# An antibody Fv against the Veg protein

The target was the Veg protein from the Terrabacteria group: MIEKIKNNLKEHLGEEVKIVFNSGRNRVEEYNAIITQMYNFVFVVKLIDGVNETKSFTYSDILTQTVEIQYQQK

The starting binder was an antibody Fv: VH: EVQLVESGGGVVQPGGSLRLSCAASGFTLNNYFMHWVRQAPGKGLEWVSVIYGGSDSAYYADSVKGRFSISRDDSKNSLYLQMNSLRTEDTALYYCAKDLNDPTIDSGEGYTALDVWGQGTTVTVSS VL: QSVLTQPPSASGTPGQRVTISCSGSSSNIGSYYVNWYQQLPGTAPKLLIYSNNKRPSGVPDRFSGSKSGTSASLAISGLQSEDEADYYCAAEDDSTPYVFGGGTKLTVL

The site combined target strand residues (Thr36 to Met38, Val42, Val44, Thr54 to Ser56, Thr58), loop residues (Leu13, Tyr39 to Phe41) and the helical Lys6 and Lys10. Numbering runs sequentially along each chain, and residues without a heavy-chain or light-chain label belong to the target.

Every structure and binding outcome here was computed, not measured. Each design was built from and compared with the best one so far, called the reference.

## CDR-H3 and the Tyr39 to Phe41 loop

What heavy-chain Y111T produced was tighter predicted binding, and this design became the reference. Tyrosine and threonine both only grazed Tyr39, so the contacts did not explain the gain.

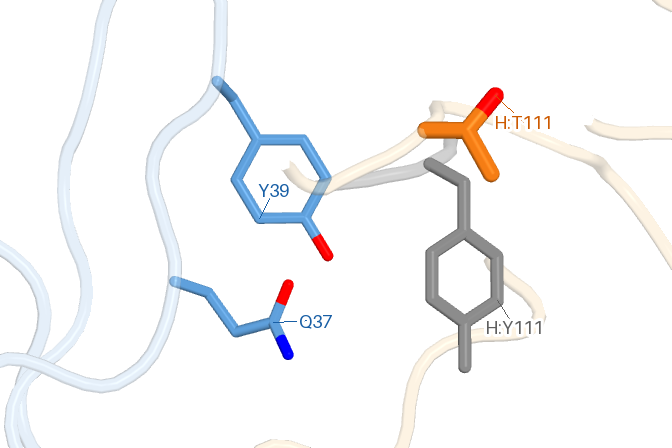
Heavy-chain Y111T near Gln37 and Tyr39, with the old side chain gray, the new one orange and target residues blue. Here and below, any dashes link polar atoms that lie close in one sampled model; the text counts only contacts that most of the models share.

The binder bearing heavy-chain Y59W + light-chain E92I was predicted to engage the target far less tightly than the reference. The tyrosine had rested against Phe41 and the glutamate against Asn40. No reliable pose emerged, so neither replacement could be singled out.

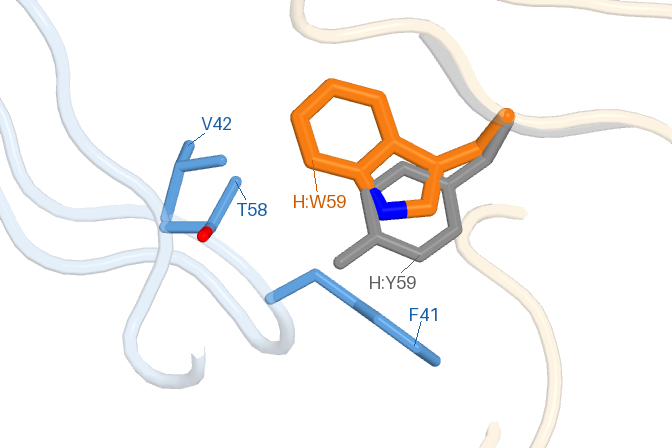
Heavy-chain Y59W, overlaid on the earlier pose, with Phe41, Val42 and Thr58.

With heavy-chain F33D + G110W and light-chain P97I, the modelled complex was far less stable, and its pose was uncertain. The phenylalanine had covered Tyr39, Val42 and Val44, the glycine backbone had bonded to Met38, and the proline had held Asn40 and Phe41. A charge on a hydrophobic patch, bulk beside a backbone pairing and loss of proline's rigidity were all plausible causes.

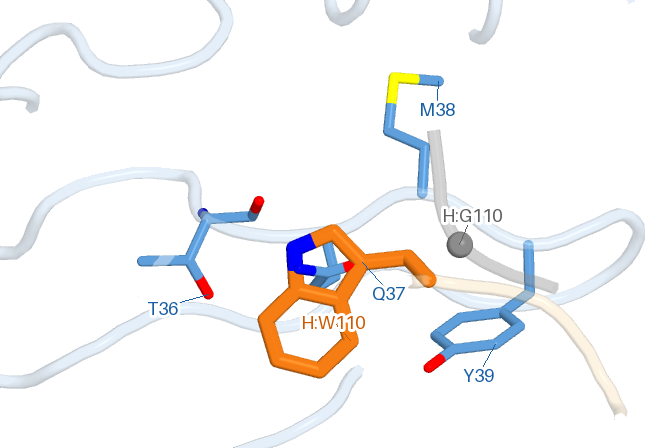
Heavy-chain G110W, overlaid on the earlier pose, beside Thr36 to Tyr39.

## CDR-H2 and the flanks of the site

The bottom line on heavy-chain G53A + E109I was improved predicted binding, making this the new reference. The alanine kept glycine's hydrogen bond to Ser56 and added a backbone-to-backbone one, although heavy-chain Ser55 lost its own bond there. The isoleucine traded a salt bridge with Lys10 for packing against it. Lysine's long hydrocarbon stem can suit a nonpolar partner, and exposed salt bridges often contribute little, but either replacement might have supplied the gain.

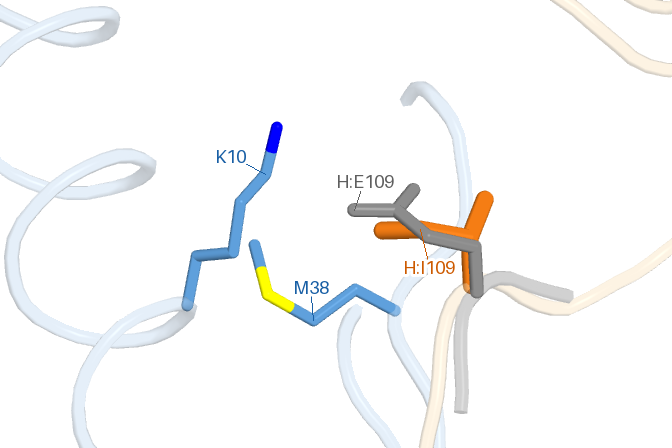
Heavy-chain E109I beside Lys10 and Met38.

Heavy-chain G54N + Y59T produced weaker predicted binding. The asparagine packed and hydrogen-bonded with Thr54, which glycine had only brushed, but the threonine gave up tyrosine's contact with Phe41. Losing that aromatic packing, along with some at Thr36 and Tyr39, may have outweighed the new polar contacts.

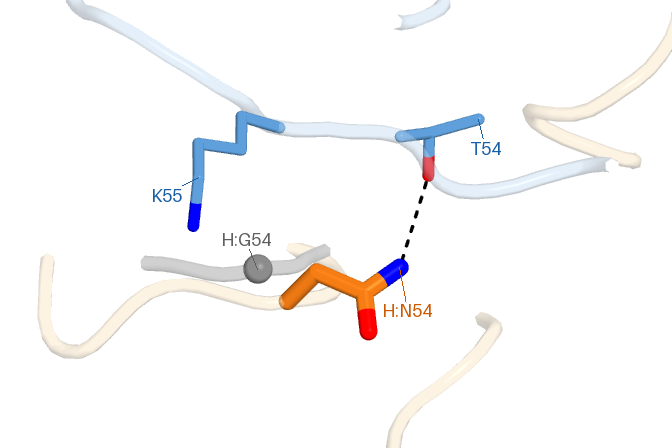
Heavy-chain G54N beside Thr54 and Lys55.

The design bearing heavy-chain T111V + light-chain E92A was expected to bind about as tightly as the reference, which stayed in place. Valine, like threonine, hardly reached Tyr39. Alanine surrendered glutamate's packing on Tyr39 and Asn40 and its bond to the Asn40 backbone. Those contacts were perhaps dispensable, or offset by a new bond from the heavy-chain Asp102 backbone to Gln37.

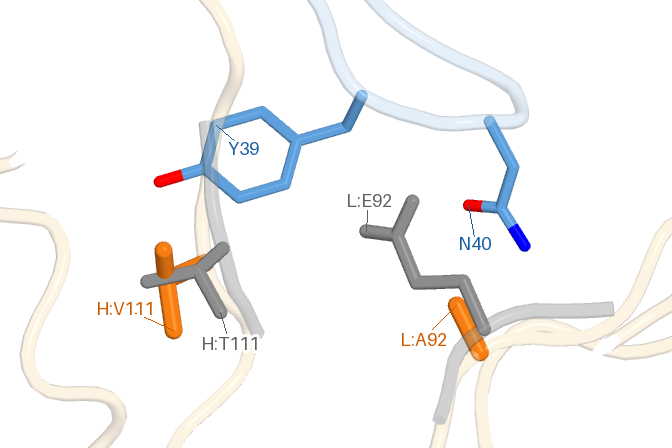
Light-chain E92A and heavy-chain T111V with Tyr39 and Asn40.

Once the binder acquired heavy-chain N31T + S57G + Y59W, the computed complex was less stable. Faint contacts with Thr54 and Thr58 disappeared, while tryptophan lay against Phe41 as tyrosine had. Contacts also formed elsewhere, leaving the decline without a clear explanation.

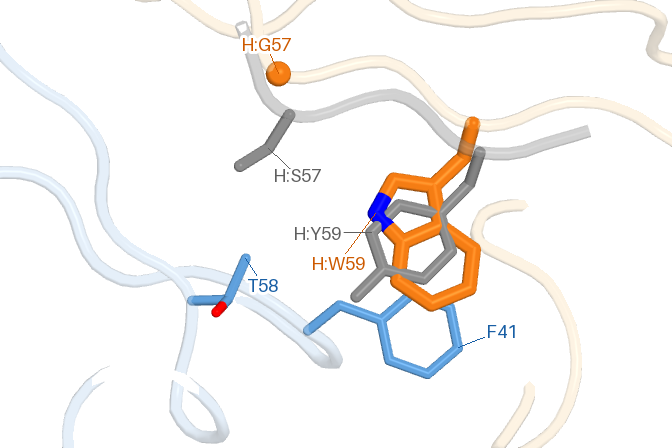
Heavy-chain Y59W and S57G with Phe41 and Thr58.

## The Thr36 to Met38 strand and CDR-L3

For heavy-chain S55G + S107P + G108R, the verdict was poorer predicted binding. Heavy-chain position 55 stopped packing on Ser56, and the proline lost serine's bond to the Ile35 backbone and its packing on Thr36. The arginine lacked glycine's backbone bonds to Thr36 and Met38. Such pairing needs precise geometry, which proline or arginine may have disturbed.

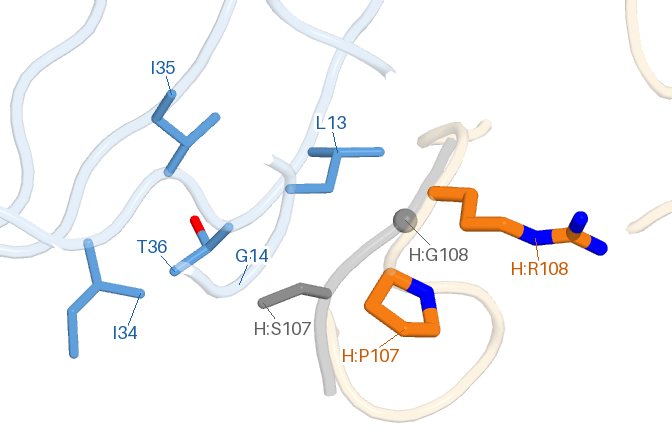
Heavy-chain S107P and G108R near Leu13, Ile35 and Thr36.

Light-chain T96I left predicted binding essentially unaltered and was not kept at this stage. Both residues bonded to Asn40 through their backbone, which probably explained why the side chain mattered little.

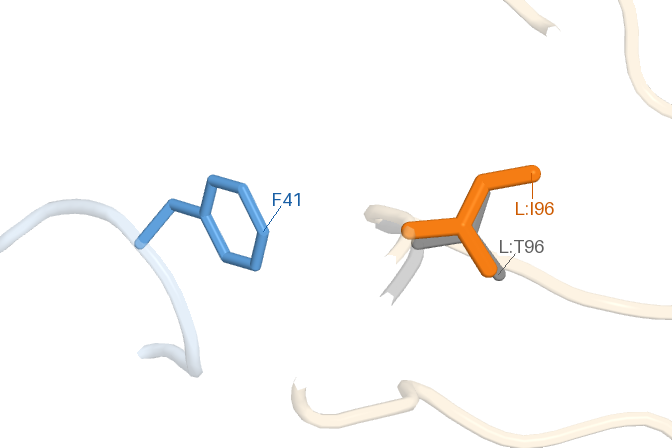
Light-chain T96I near Phe41.

The binder carrying heavy-chain D106S engaged the target about as tightly as the reference in the model, and was set aside. Aspartate and serine both just skimmed Thr36, suggesting that the charge did little for this interface.

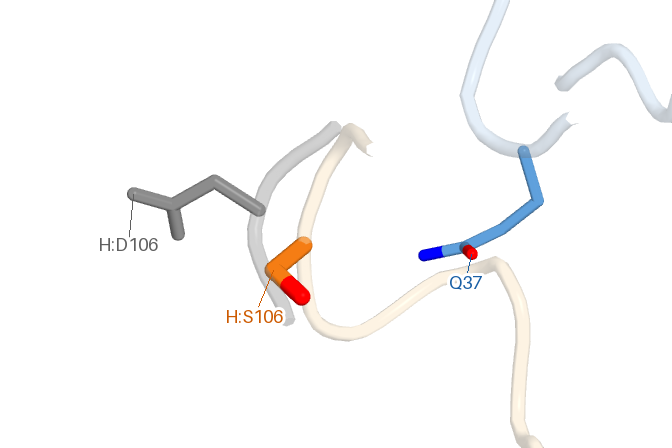
Heavy-chain D106S near Gln37.

With heavy-chain I109V + G110S + T111Y, the complex was predicted to be less stable. The shorter valine no longer packed on Lys10, while serine preserved the backbone bond to Met38. The tyrosine, still scarcely touching Tyr39, reversed the earlier favorable replacement, so lost packing need not have been the only cause.

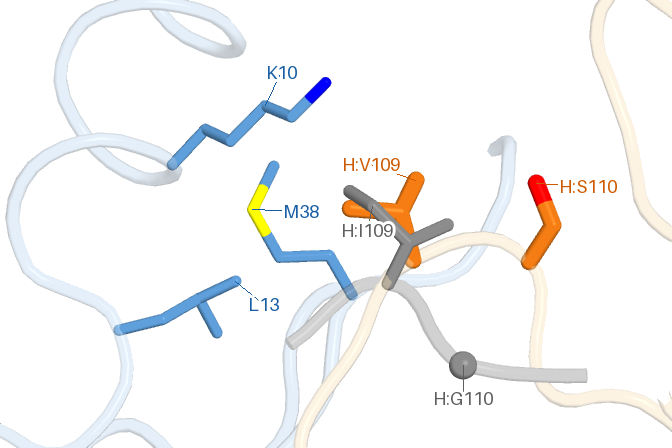
Heavy-chain G110S and I109V with Lys10, Leu13 and Met38, the old binder overlaid on the new pose.

The bottom line on heavy-chain I105T was practically unaffected predicted binding, and the reference stood. Neither side chain did more than brush Gln37, consistent with a peripheral position.

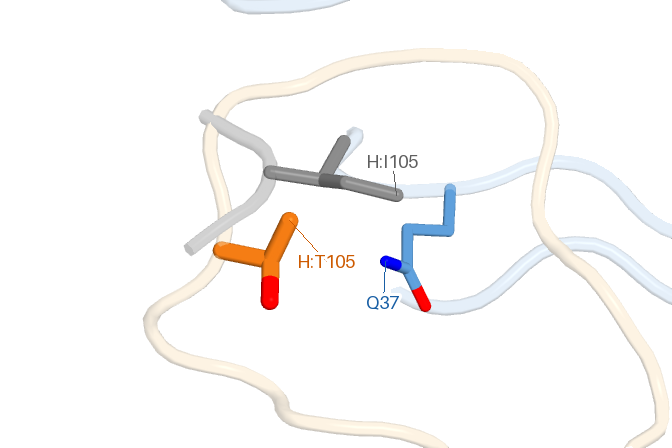
Heavy-chain I105T near Gln37.

What heavy-chain S107D + G110A and light-chain T96I produced was tighter predicted binding, and all three were carried forward. The alanine retained the Met38 backbone bond and added packing on Gln37 and Tyr39, as though its methyl group filled a small gap. Heavy-chain Asn101 gained a bond to Tyr39, and heavy-chain Asp102 and Pro103 engaged Gln37.

There were losses too: the aspartate abandoned serine's contacts with Ile35 and Thr36, heavy-chain Gly108 released Thr36, and light-chain Glu92 left Tyr39. The isoleucine kept its Asn40 bond and had been neutral alone, so the gain probably came from the heavy-chain pair.

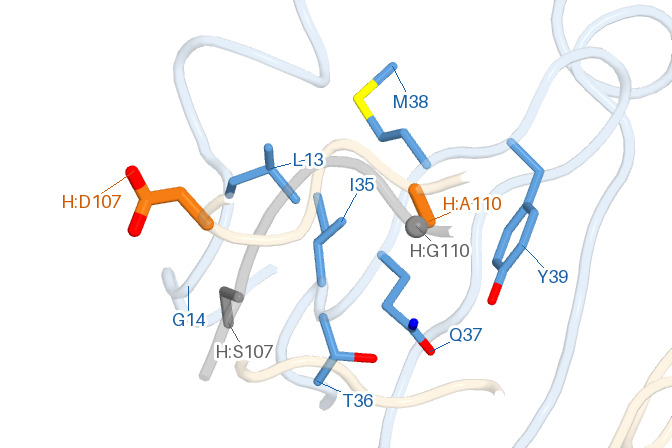
Heavy-chain G110A and S107D beside Leu13 and the Ile35 to Tyr39 stretch.

## Leu13 and the rim of the interface

The design bearing heavy-chain G108L and light-chain Y32E + S95T was predicted to bind far less tightly than the reference. The leucine reached Leu13 and kept the Met38 bond, but heavy-chain Pro103 slipped off Gln37. The glutamate lost tyrosine's packing on Asn40, while threonine, like serine, only grazed Phe41. Losing the aromatic ring or distorting CDR-H3 could each have been responsible.

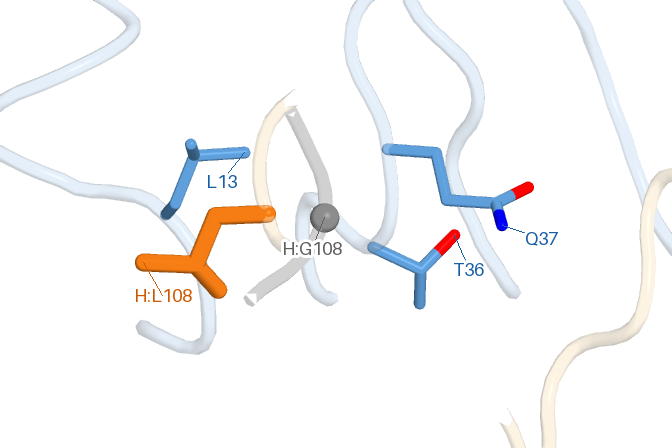
Heavy-chain G108L with Leu13, Thr36 and Gln37.

Given heavy-chain G54W + S55Y + Y59M, the modelled complex was far less stable. The tryptophan packed on Phe21, Tyr31, Lys55 and Phe57, the new tyrosine met Phe21 and bonded to Asp61, and methionine maintained contact with Phe41. However, heavy-chain Ala53 lost its backbone pairing with Ser56, and CDR-H3 lost packing on Gln37 and Leu13. The large rings may have gained new surface by shifting the binder off its established contacts.

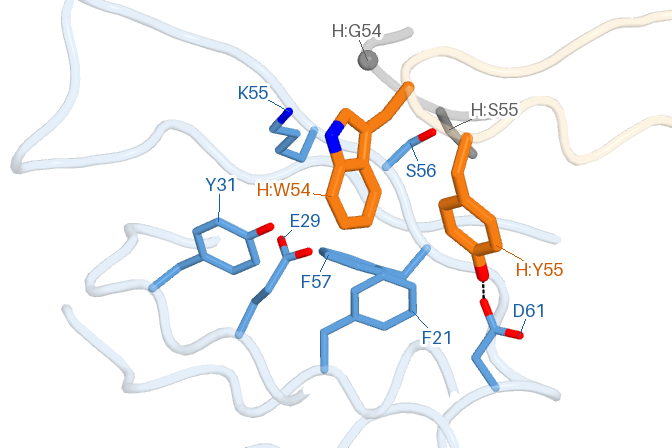
Heavy-chain G54W and S55Y among Phe21, Tyr31, Lys55, Phe57 and Asp61.

For heavy-chain P103K + light-chain D94N, the result was poorer predicted binding. Proline had packed on Thr36 and Gln37, whereas lysine barely reached Gln37, and heavy-chain Ile109 lost Leu13. The light-chain position stayed marginal to Phe41, so losing the compact, loop-stiffening proline seemed the likelier cause.

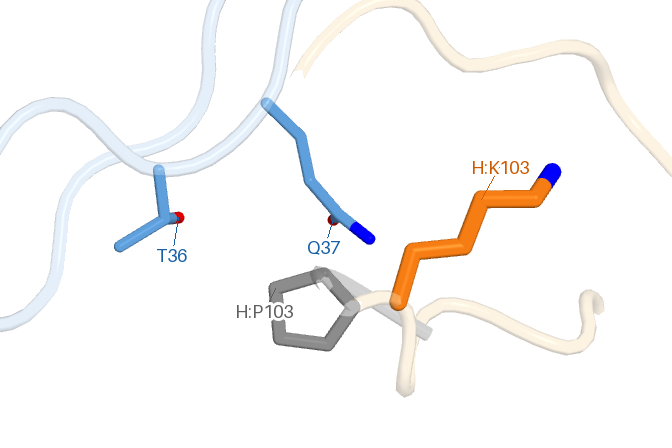
Heavy-chain P103K beside Thr36 and Gln37.

Heavy-chain N101E + G108V produced much weaker predicted binding. The glutamate exchanged asparagine's bond to Tyr39 for a salt bridge with Lys46. The valine touched Leu13 but lost the Met38 backbone bond, and heavy-chain Pro103 and Ile109 lost their packing on Gln37 and Leu13. Every design replacing heavy-chain Gly108 had fared worse, hinting that the loop needed glycine there, although none changed it alone.

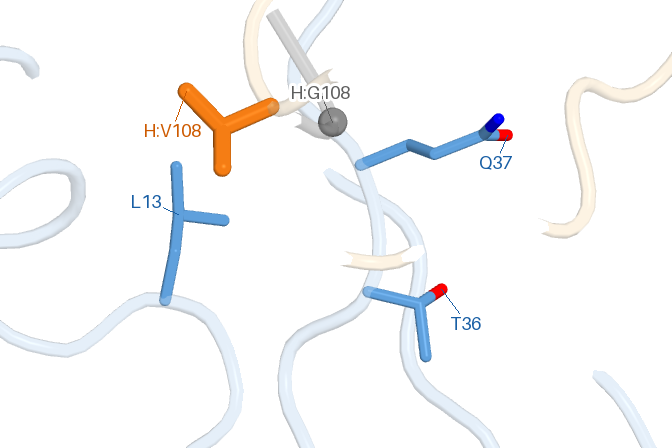
Heavy-chain G108V with Leu13, Thr36 and Gln37.

## The whole interface

The best design carried heavy-chain G53A + S107D + E109I + G110A + Y111T and light-chain T96I. It had a confidently modelled interface and far better predicted binding than the start.

Its sequence was: VH: EVQLVESGGGVVQPGGSLRLSCAASGFTLNNYFMHWVRQAPGKGLEWVSVIYAGSDSAYYADSVKGRFSISRDDSKNSLYLQMNSLRTEDTALYYCAKDLNDPTIDDGIATTALDVWGQGTTVTVSS VL: QSVLTQPPSASGTPGQRVTISCSGSSSNIGSYYVNWYQQLPGTAPKLLIYSNNKRPSGVPDRFSGSKSGTSASLAISGLQSEDEADYYCAAEDDSIPYVFGGGTKLTVL

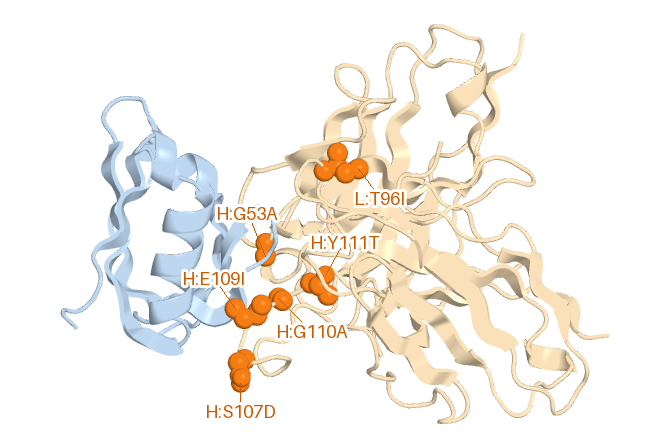
The final complex, with the target pale blue, the binder pale orange and side chains differing from the start as orange spheres.

The predictions favored backbone pairing with Met38 through small residues, heavy-chain Gly108 and Ala110, and with Ser56 through heavy-chain Ala53. Around these, they favored aromatic cover from heavy-chain Phe33 and Tyr52 on the patch formed by Tyr39, Val42 and Val44, heavy-chain Tyr59 on Phe41, and light-chain Tyr32 on Asn40, which CDR-L3 also held through backbone bonds. Nonpolar heavy-chain Ile109 suited Lys10 and Leu13, compact heavy-chain Pro103 suited Thr36 and Gln37, and neutral heavy-chain Asn101 suited Tyr39. Threonine was preferred to tyrosine at heavy-chain 111, while heavy-chain 105 and 106 and light-chain 96 tolerated the replacements tried.

The predictions disfavored designs that put bulk at heavy-chain 54, 55, 108 or 110, replaced contacting aromatics with small or charged residues, or gained outlying contacts at the expense of central ones. Most of these preferences came from combined replacements, so they remained inferences about individual positions.